User: A loop proline lies within the binding site on my target, a UspA domain protein from Halobacteria. How does this minibinder sit around it?

Target: MAFHVLVPMNDSVMATKALEFALETYTDAEFTVLNVIGVPSWYMGSATGLVLSGDLPETARSQAESVFEAAREVASKHDIEITTIIDVGNPSRAITKRATDFDIVVIGGHERELSSRLLIGNVAATVTRQSPVPVTVVG

Starting binder: SNEFPIITVPRYDPAEIKEFLRKPIERGVPFILIILQEGAVIRYDPDDPELTLDEIMRRLRIAAREWEARQ

Expert: The binder's first strand pairs with the target strand just after that proline, Pro134, while its first helix covers target Phe3, Thr25 and Tyr26. All structures and binding effects here are computed, and none is measured. Each design mutates the template, meaning the best binder so far.

User: What does Ile6Leu+Ile7Arg do?

Expert: Binder Ile6 makes a backbone hydrogen bond with target Val137, and Ile7 rests against target Thr136. The pair is predicted to be damaging, and no reliable bound structure emerges. A charged arginine may suit the strand pairing poorly, but either mutation could be responsible.

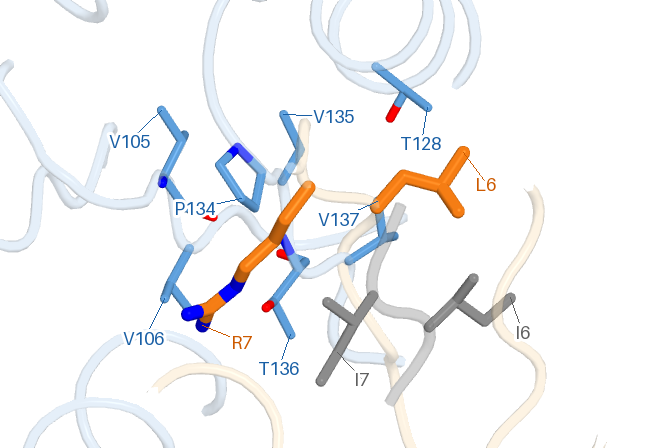
Ile6Leu+Ile7Arg overlaid on the template pose near target Thr136 and Val137, with old side chains gray, new ones orange and target residues blue. The close-ups each come from a single predicted structure, whose polar contacts are dashed; only those that persist from model to model count as bonds in the text.

User: How about Pro24Gln, in the first helix?

Expert: The proline lies against target Thr25 and Tyr26. Glutamine underperforms in silico, leaving the binder's placement uncertain. The compact proline ring probably fits there better than a flexible chain.

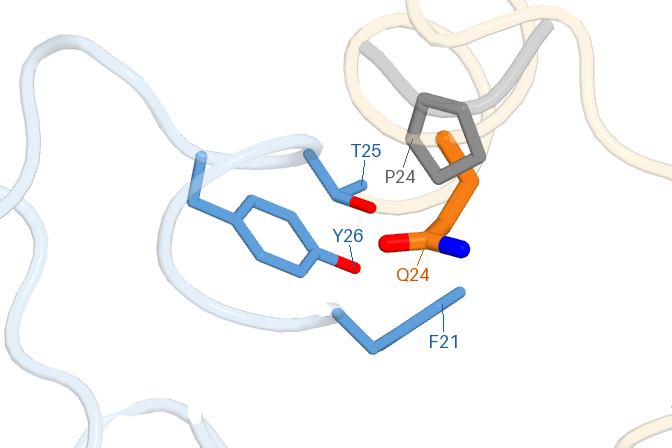
Pro24Gln on the template pose, beside target Phe21, Thr25 and Tyr26.

User: And Ile6Thr?

Expert: This changes only the residue paired with target Val137, and it is predicted to be damaging. The binder finds no dependable position. Since threonine offers the same backbone groups, isoleucine's hydrophobic bulk may matter too.

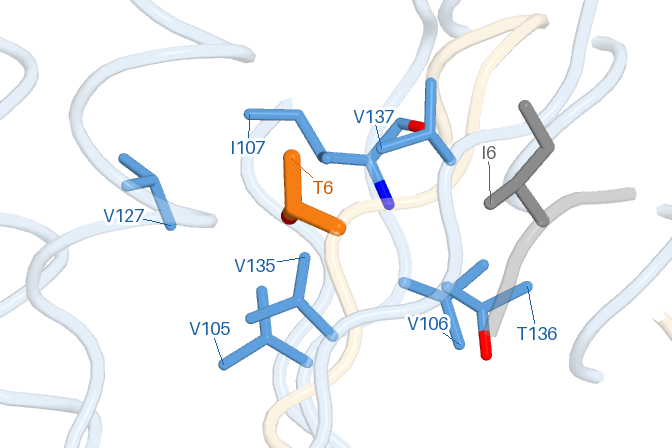
Ile6Thr on the template pose, near target Val135, Thr136 and Val137.

User: What happens with Phe20Ile?

Expert: This helix phenylalanine touches target Phe3 and Pro134, and its backbone hydrogen-bonds to target Tyr26. Isoleucine outperforms it by a wide margin in silico, giving a new template. It keeps those contacts and adds target Ile104, while binder Pro10 gains target Pro134. A smaller hydrophobic side chain, branched near the backbone, seems to settle better into this patch.

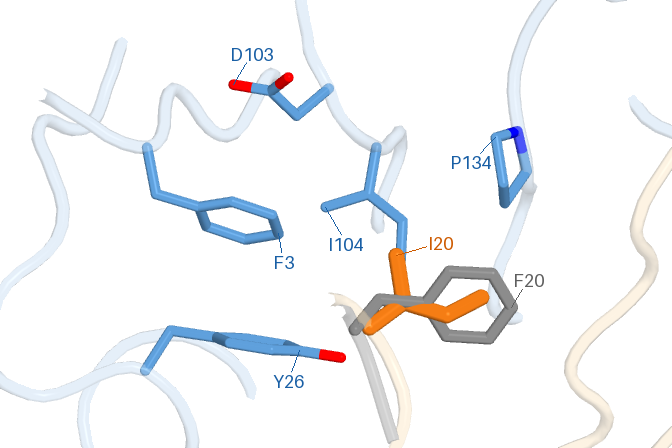
Phe20Ile among target Phe3, Tyr26, Ile104 and Pro134.

User: How does Pro24Phe compare with that template?

Expert: Replacing the proline against target Thr25 and Tyr26 is predicted to be severely damaging. The new ring also reaches target Phe21, but binder Ile7 loses target Thr136 and binder Glu19 loses target Phe3. Its bulk may pry other parts of the interface apart.

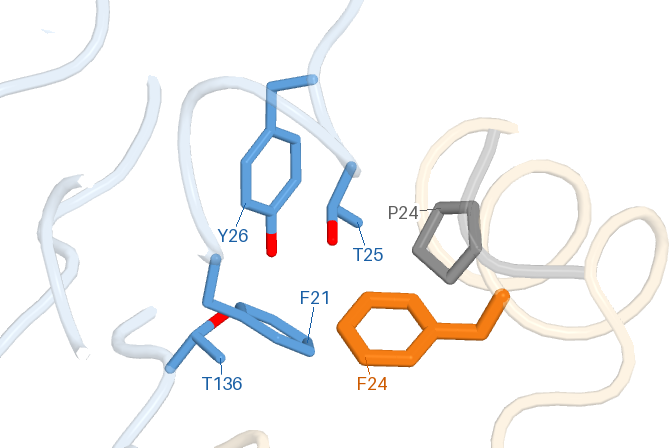
Pro24Phe with target Phe21, Thr25, Tyr26 and Thr136.

User: What about Pro24Ala+Arg27Tyr?

Expert: Near Pro24's contact with target Thr25 and Tyr26, binder Arg27 leans on target Glu24 and Thr25 and hydrogen-bonds to the Glu24 backbone. The design underperforms badly in silico and has no convincing docked arrangement. Losing either the proline's fit or the arginine's bond could explain it.

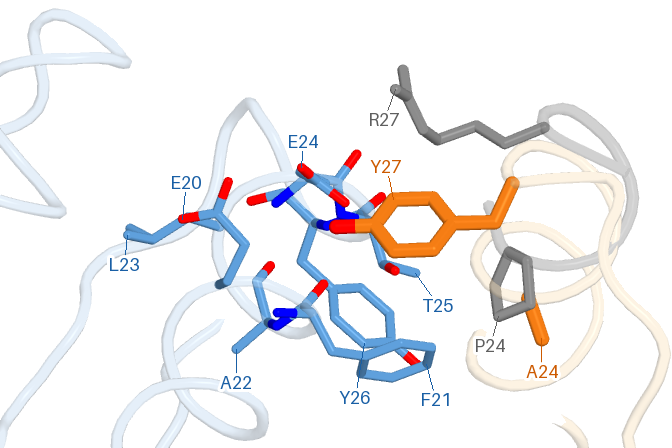
Pro24Ala+Arg27Tyr on the template pose, near target Glu24, Thr25 and Tyr26.

User: And Pro10Phe, in the loop after the strand?

Expert: Pro10 nestles against target Pro132, Val133 and Pro134. The mutation is predicted to be very damaging, with no trustworthy pose. Proline's rigidity may shape the binder loop to match the target's.

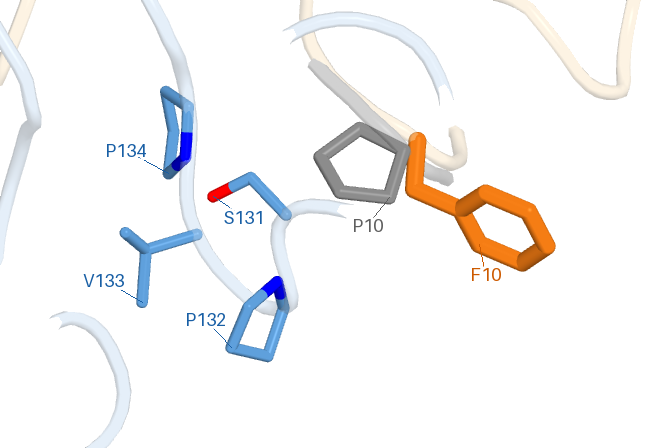
Pro10Phe beside target Pro132, Val133 and Pro134.

User: What comes of Ile20Val+Glu38Leu?

Expert: Ile20 contacts target Phe3, Tyr26, Ile104 and Pro134, whereas Glu38 has no lasting target partner. The pair is predicted to be advantageous and becomes the template. Valine keeps all but the Phe3 contact, and Leu38 stays off the interface. Binder Arg11 now hydrogen-bonds to the backbone of target Pro132, which binder Pro10 stops touching. Neither mutation can be credited alone.

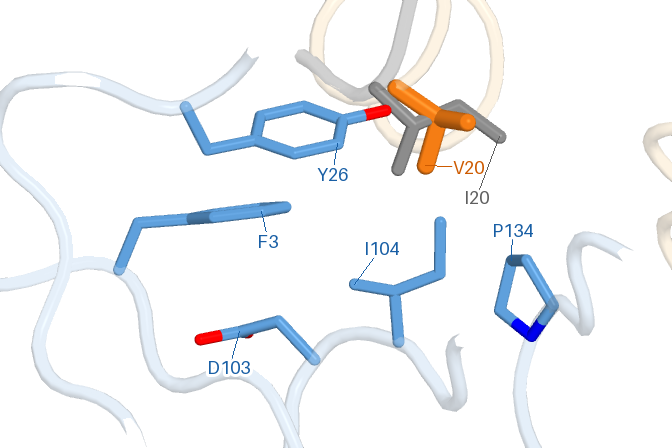
Ile20Val among target Phe3, Tyr26, Ile104 and Pro134.

User: How does Ile7Gln+Arg27Asn fare?

Expert: Ile7 covers target Thr136, and Arg27 hydrogen-bonds to target Glu24 and Thr25. In silico the design greatly underperforms, and its binding mode is unresolved. Glutamine is less hydrophobic and asparagine has less reach, so both may contribute.

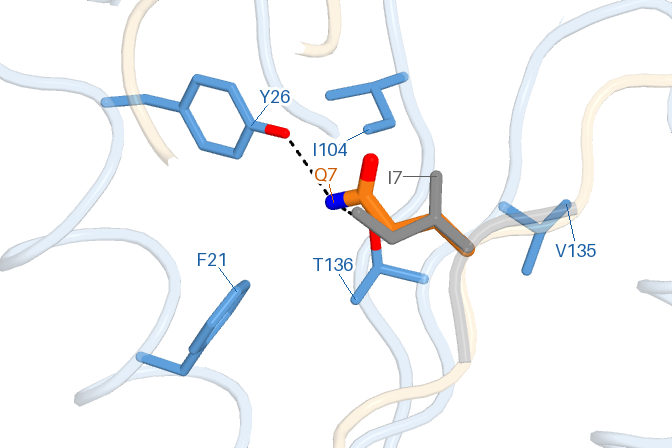
Ile7Gln near target Phe21, Ile104 and Thr136.

User: What about Lys23Tyr?

Expert: The lysine runs along target Thr25 and Tyr26. Tyrosine is predicted to be strongly damaging. It adds contact with target Phe3, but the binder shifts and its Val20 loses the backbone bond to target Tyr26. Making room for the ring probably displaces the helix.

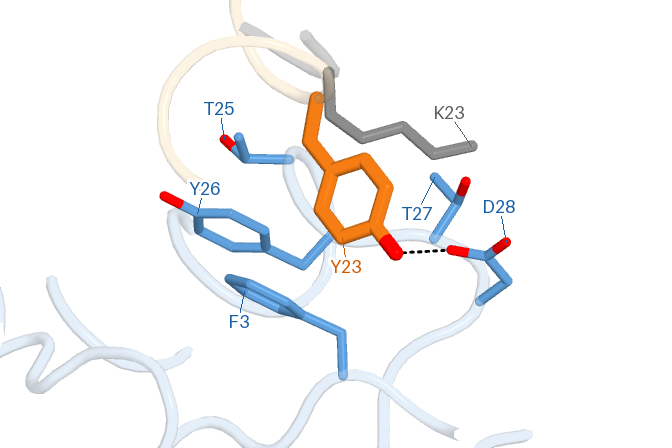
Lys23Tyr with target Phe3, Thr25, Tyr26 and Asp28.

User: And Ile6Pro+Lys23Gly?

Expert: Ile6 pairs with target Val137, and Lys23 lies on target Thr25 and Tyr26. This combination underperforms heavily in silico. Pro6 retains a backbone bond, but Gly23 only grazes its partners. Binder Val20 trades target Ile104 for Phe3, and binder Arg27 packs less against target Glu24. Proline tends to distort strands and glycine to loosen helices, so either might be at fault.

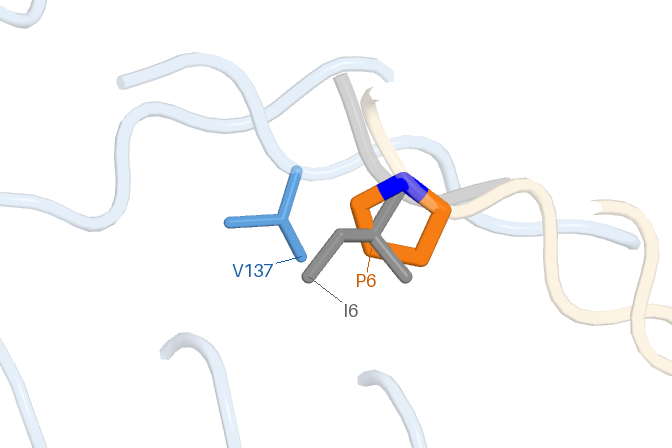
Ile6Pro opposite target Val137.

User: What does Glu19Ile do?

Expert: Glu19 rests against target Phe3. Isoleucine is predicted to be highly damaging, and the complex cannot be modelled with confidence. The contacts do not explain why.

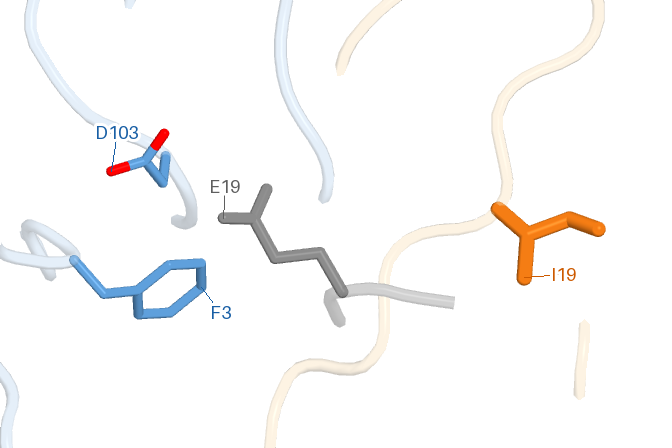
Glu19Ile on the template pose, near target Phe3 and Asp103.

User: How about Val20Lys?

Expert: Val20 sits against target Ile104 and Pro134, with its backbone bonded to target Tyr26. Lysine underperforms drastically in silico, yielding no settled pose. Burying a charge in this hydrophobic patch is the likely cost.

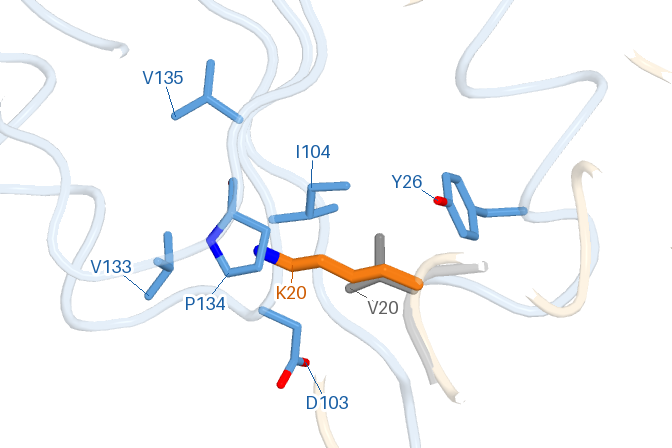
Val20Lys on the template pose, near target Tyr26, Ile104 and Pro134.

User: And Thr8Leu, back on the strand?

Expert: Thr8 touches target Thr128 and pairs backbone to backbone with target Val135. The swap is predicted to be very damaging. Leucine keeps both interactions, so the contacts give no explanation, though threonine's greater preference for strands may matter.

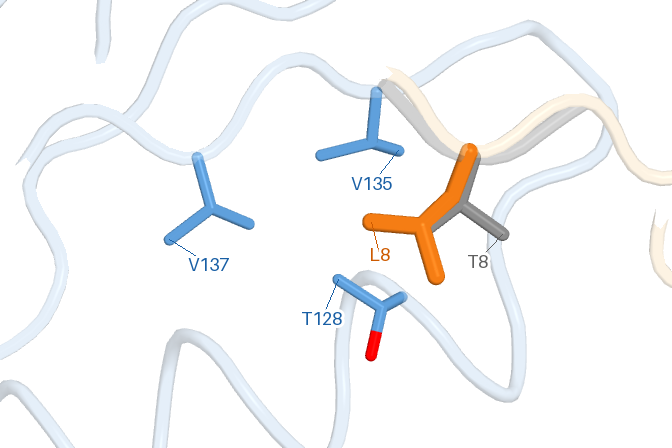
Thr8Leu with target Thr128, Val135 and Val137.

User: What happens with Pro24Arg?

Expert: Pro24 still meets target Thr25 and Tyr26. With arginine the design underperforms sharply in silico and lacks a credible pose. As with glutamine and phenylalanine, a larger side chain seems unable to reproduce proline's close fit.

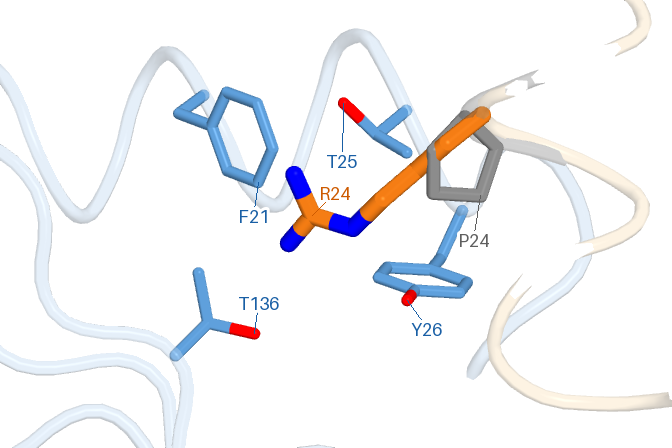
Pro24Arg on the template pose, beside target Phe21, Thr25 and Tyr26.

User: What about Glu3Val+Arg27Glu?

Expert: Binder Glu3 brushes target His110 and Gly139, while Arg27 hydrogen-bonds to target Glu24 and Thr25. Together the mutations are predicted to be damaging. Val3 finds target Val138, but Glu27 hardly reaches arginine's former partners. Glutamate cannot donate those hydrogen bonds and may be repelled by target Glu24, although its effect is not isolated.

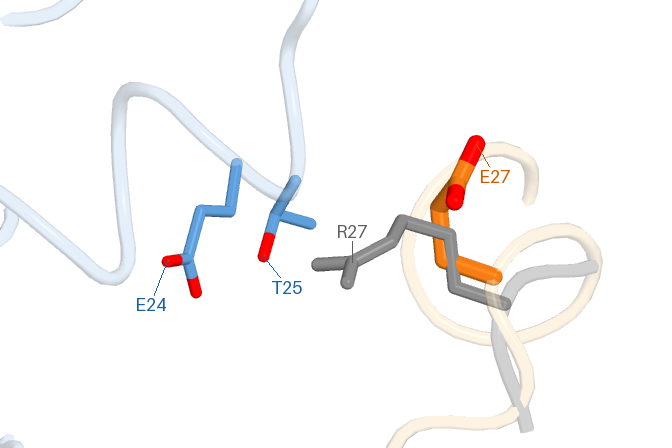
Arg27Glu beside target Glu24 and Thr25.

User: How does Glu16Lys fare?

Expert: Glu16, in the first helix, touches target Pro134. Lysine outperforms it in silico and is carried into the template. It keeps that contact and forms a salt bridge with target Asp103, while binder Val20 regains target Phe3. Placing a positive charge near the aspartate probably accounts for the gain.

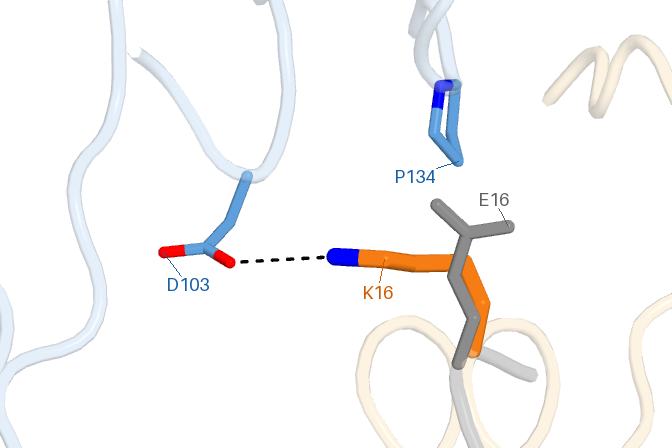
Glu16Lys with target Asp103 and Pro134.

User: And Val20Leu?

Expert: Val20 now contacts target Phe3, Tyr26, Ile104 and Pro134. Leucine is predicted to be severely damaging. It loses Phe3, and binder Lys16 parts from target Asp103 and Pro134. Hydrophobicity alone appears insufficient: the patch seems to prefer branching at the beta carbon, as in valine and isoleucine.

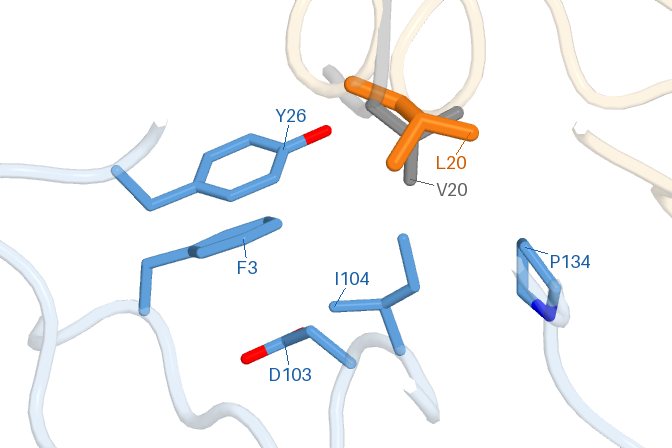
Val20Leu among target Phe3, Asp103, Ile104 and Pro134.

User: What does Glu3Asp do?

Expert: In this template, binder Glu3 lies against target Leu118 and Gly139. Aspartate is predicted to be tolerated, performing about the same, so the template keeps glutamate. Asp3 has no persistent target contact and binder Val20 loses target Phe3, which suggests these contacts contribute little.

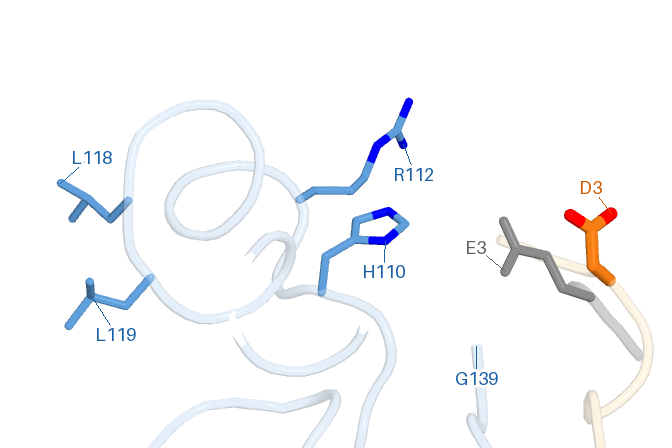
Glu3Asp near target His110, Leu118 and Gly139.

User: Which design is best overall?

Expert: The one carrying Glu16Lys+Phe20Val+Glu38Leu relative to the start. It far outperforms the starting binder in silico, and its interface is predicted with confidence.

Final binder: SNEFPIITVPRYDPAKIKEVLRKPIERGVPFILIILQLGAVIRYDPDDPELTLDEIMRRLRIAAREWEARQ

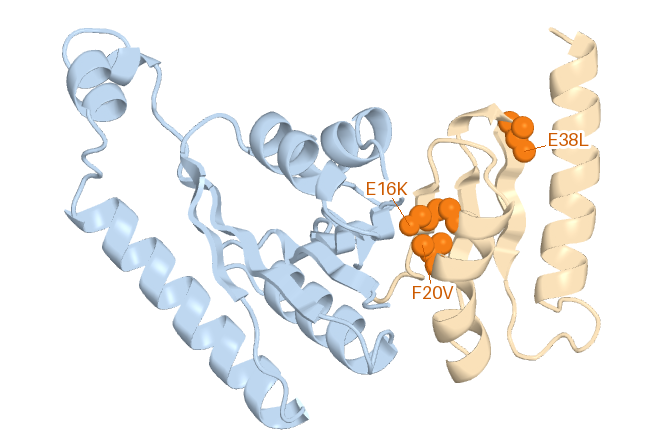
The final complex, with the target pale blue, the binder pale orange and side chains that differ from the start as orange spheres.

User: What does this target want from a binder?

Expert: The predictions favor a strand that pairs with target Val135 and Val137, built from beta-branched Ile6, Ile7 and Thr8, followed by Pro10 against the target loop.

On the binder helix, they favor valine or isoleucine at position 20 against target Ile104 and Pro134, and a positive charge at 16 facing target Asp103. Compact Pro24 and slender Lys23 cover target Thr25 and Tyr26, and Glu19 is best kept beside target Phe3. Binder Arg27 appears useful for reaching the backbone of target Glu24, though that evidence comes only from paired mutations.

They disfavor lysine, leucine or phenylalanine at binder position 20, aromatic rings at 10, 23 or 24, and long polar side chains at 24. An added contact is unlikely to help if it unseats the strand or the helix.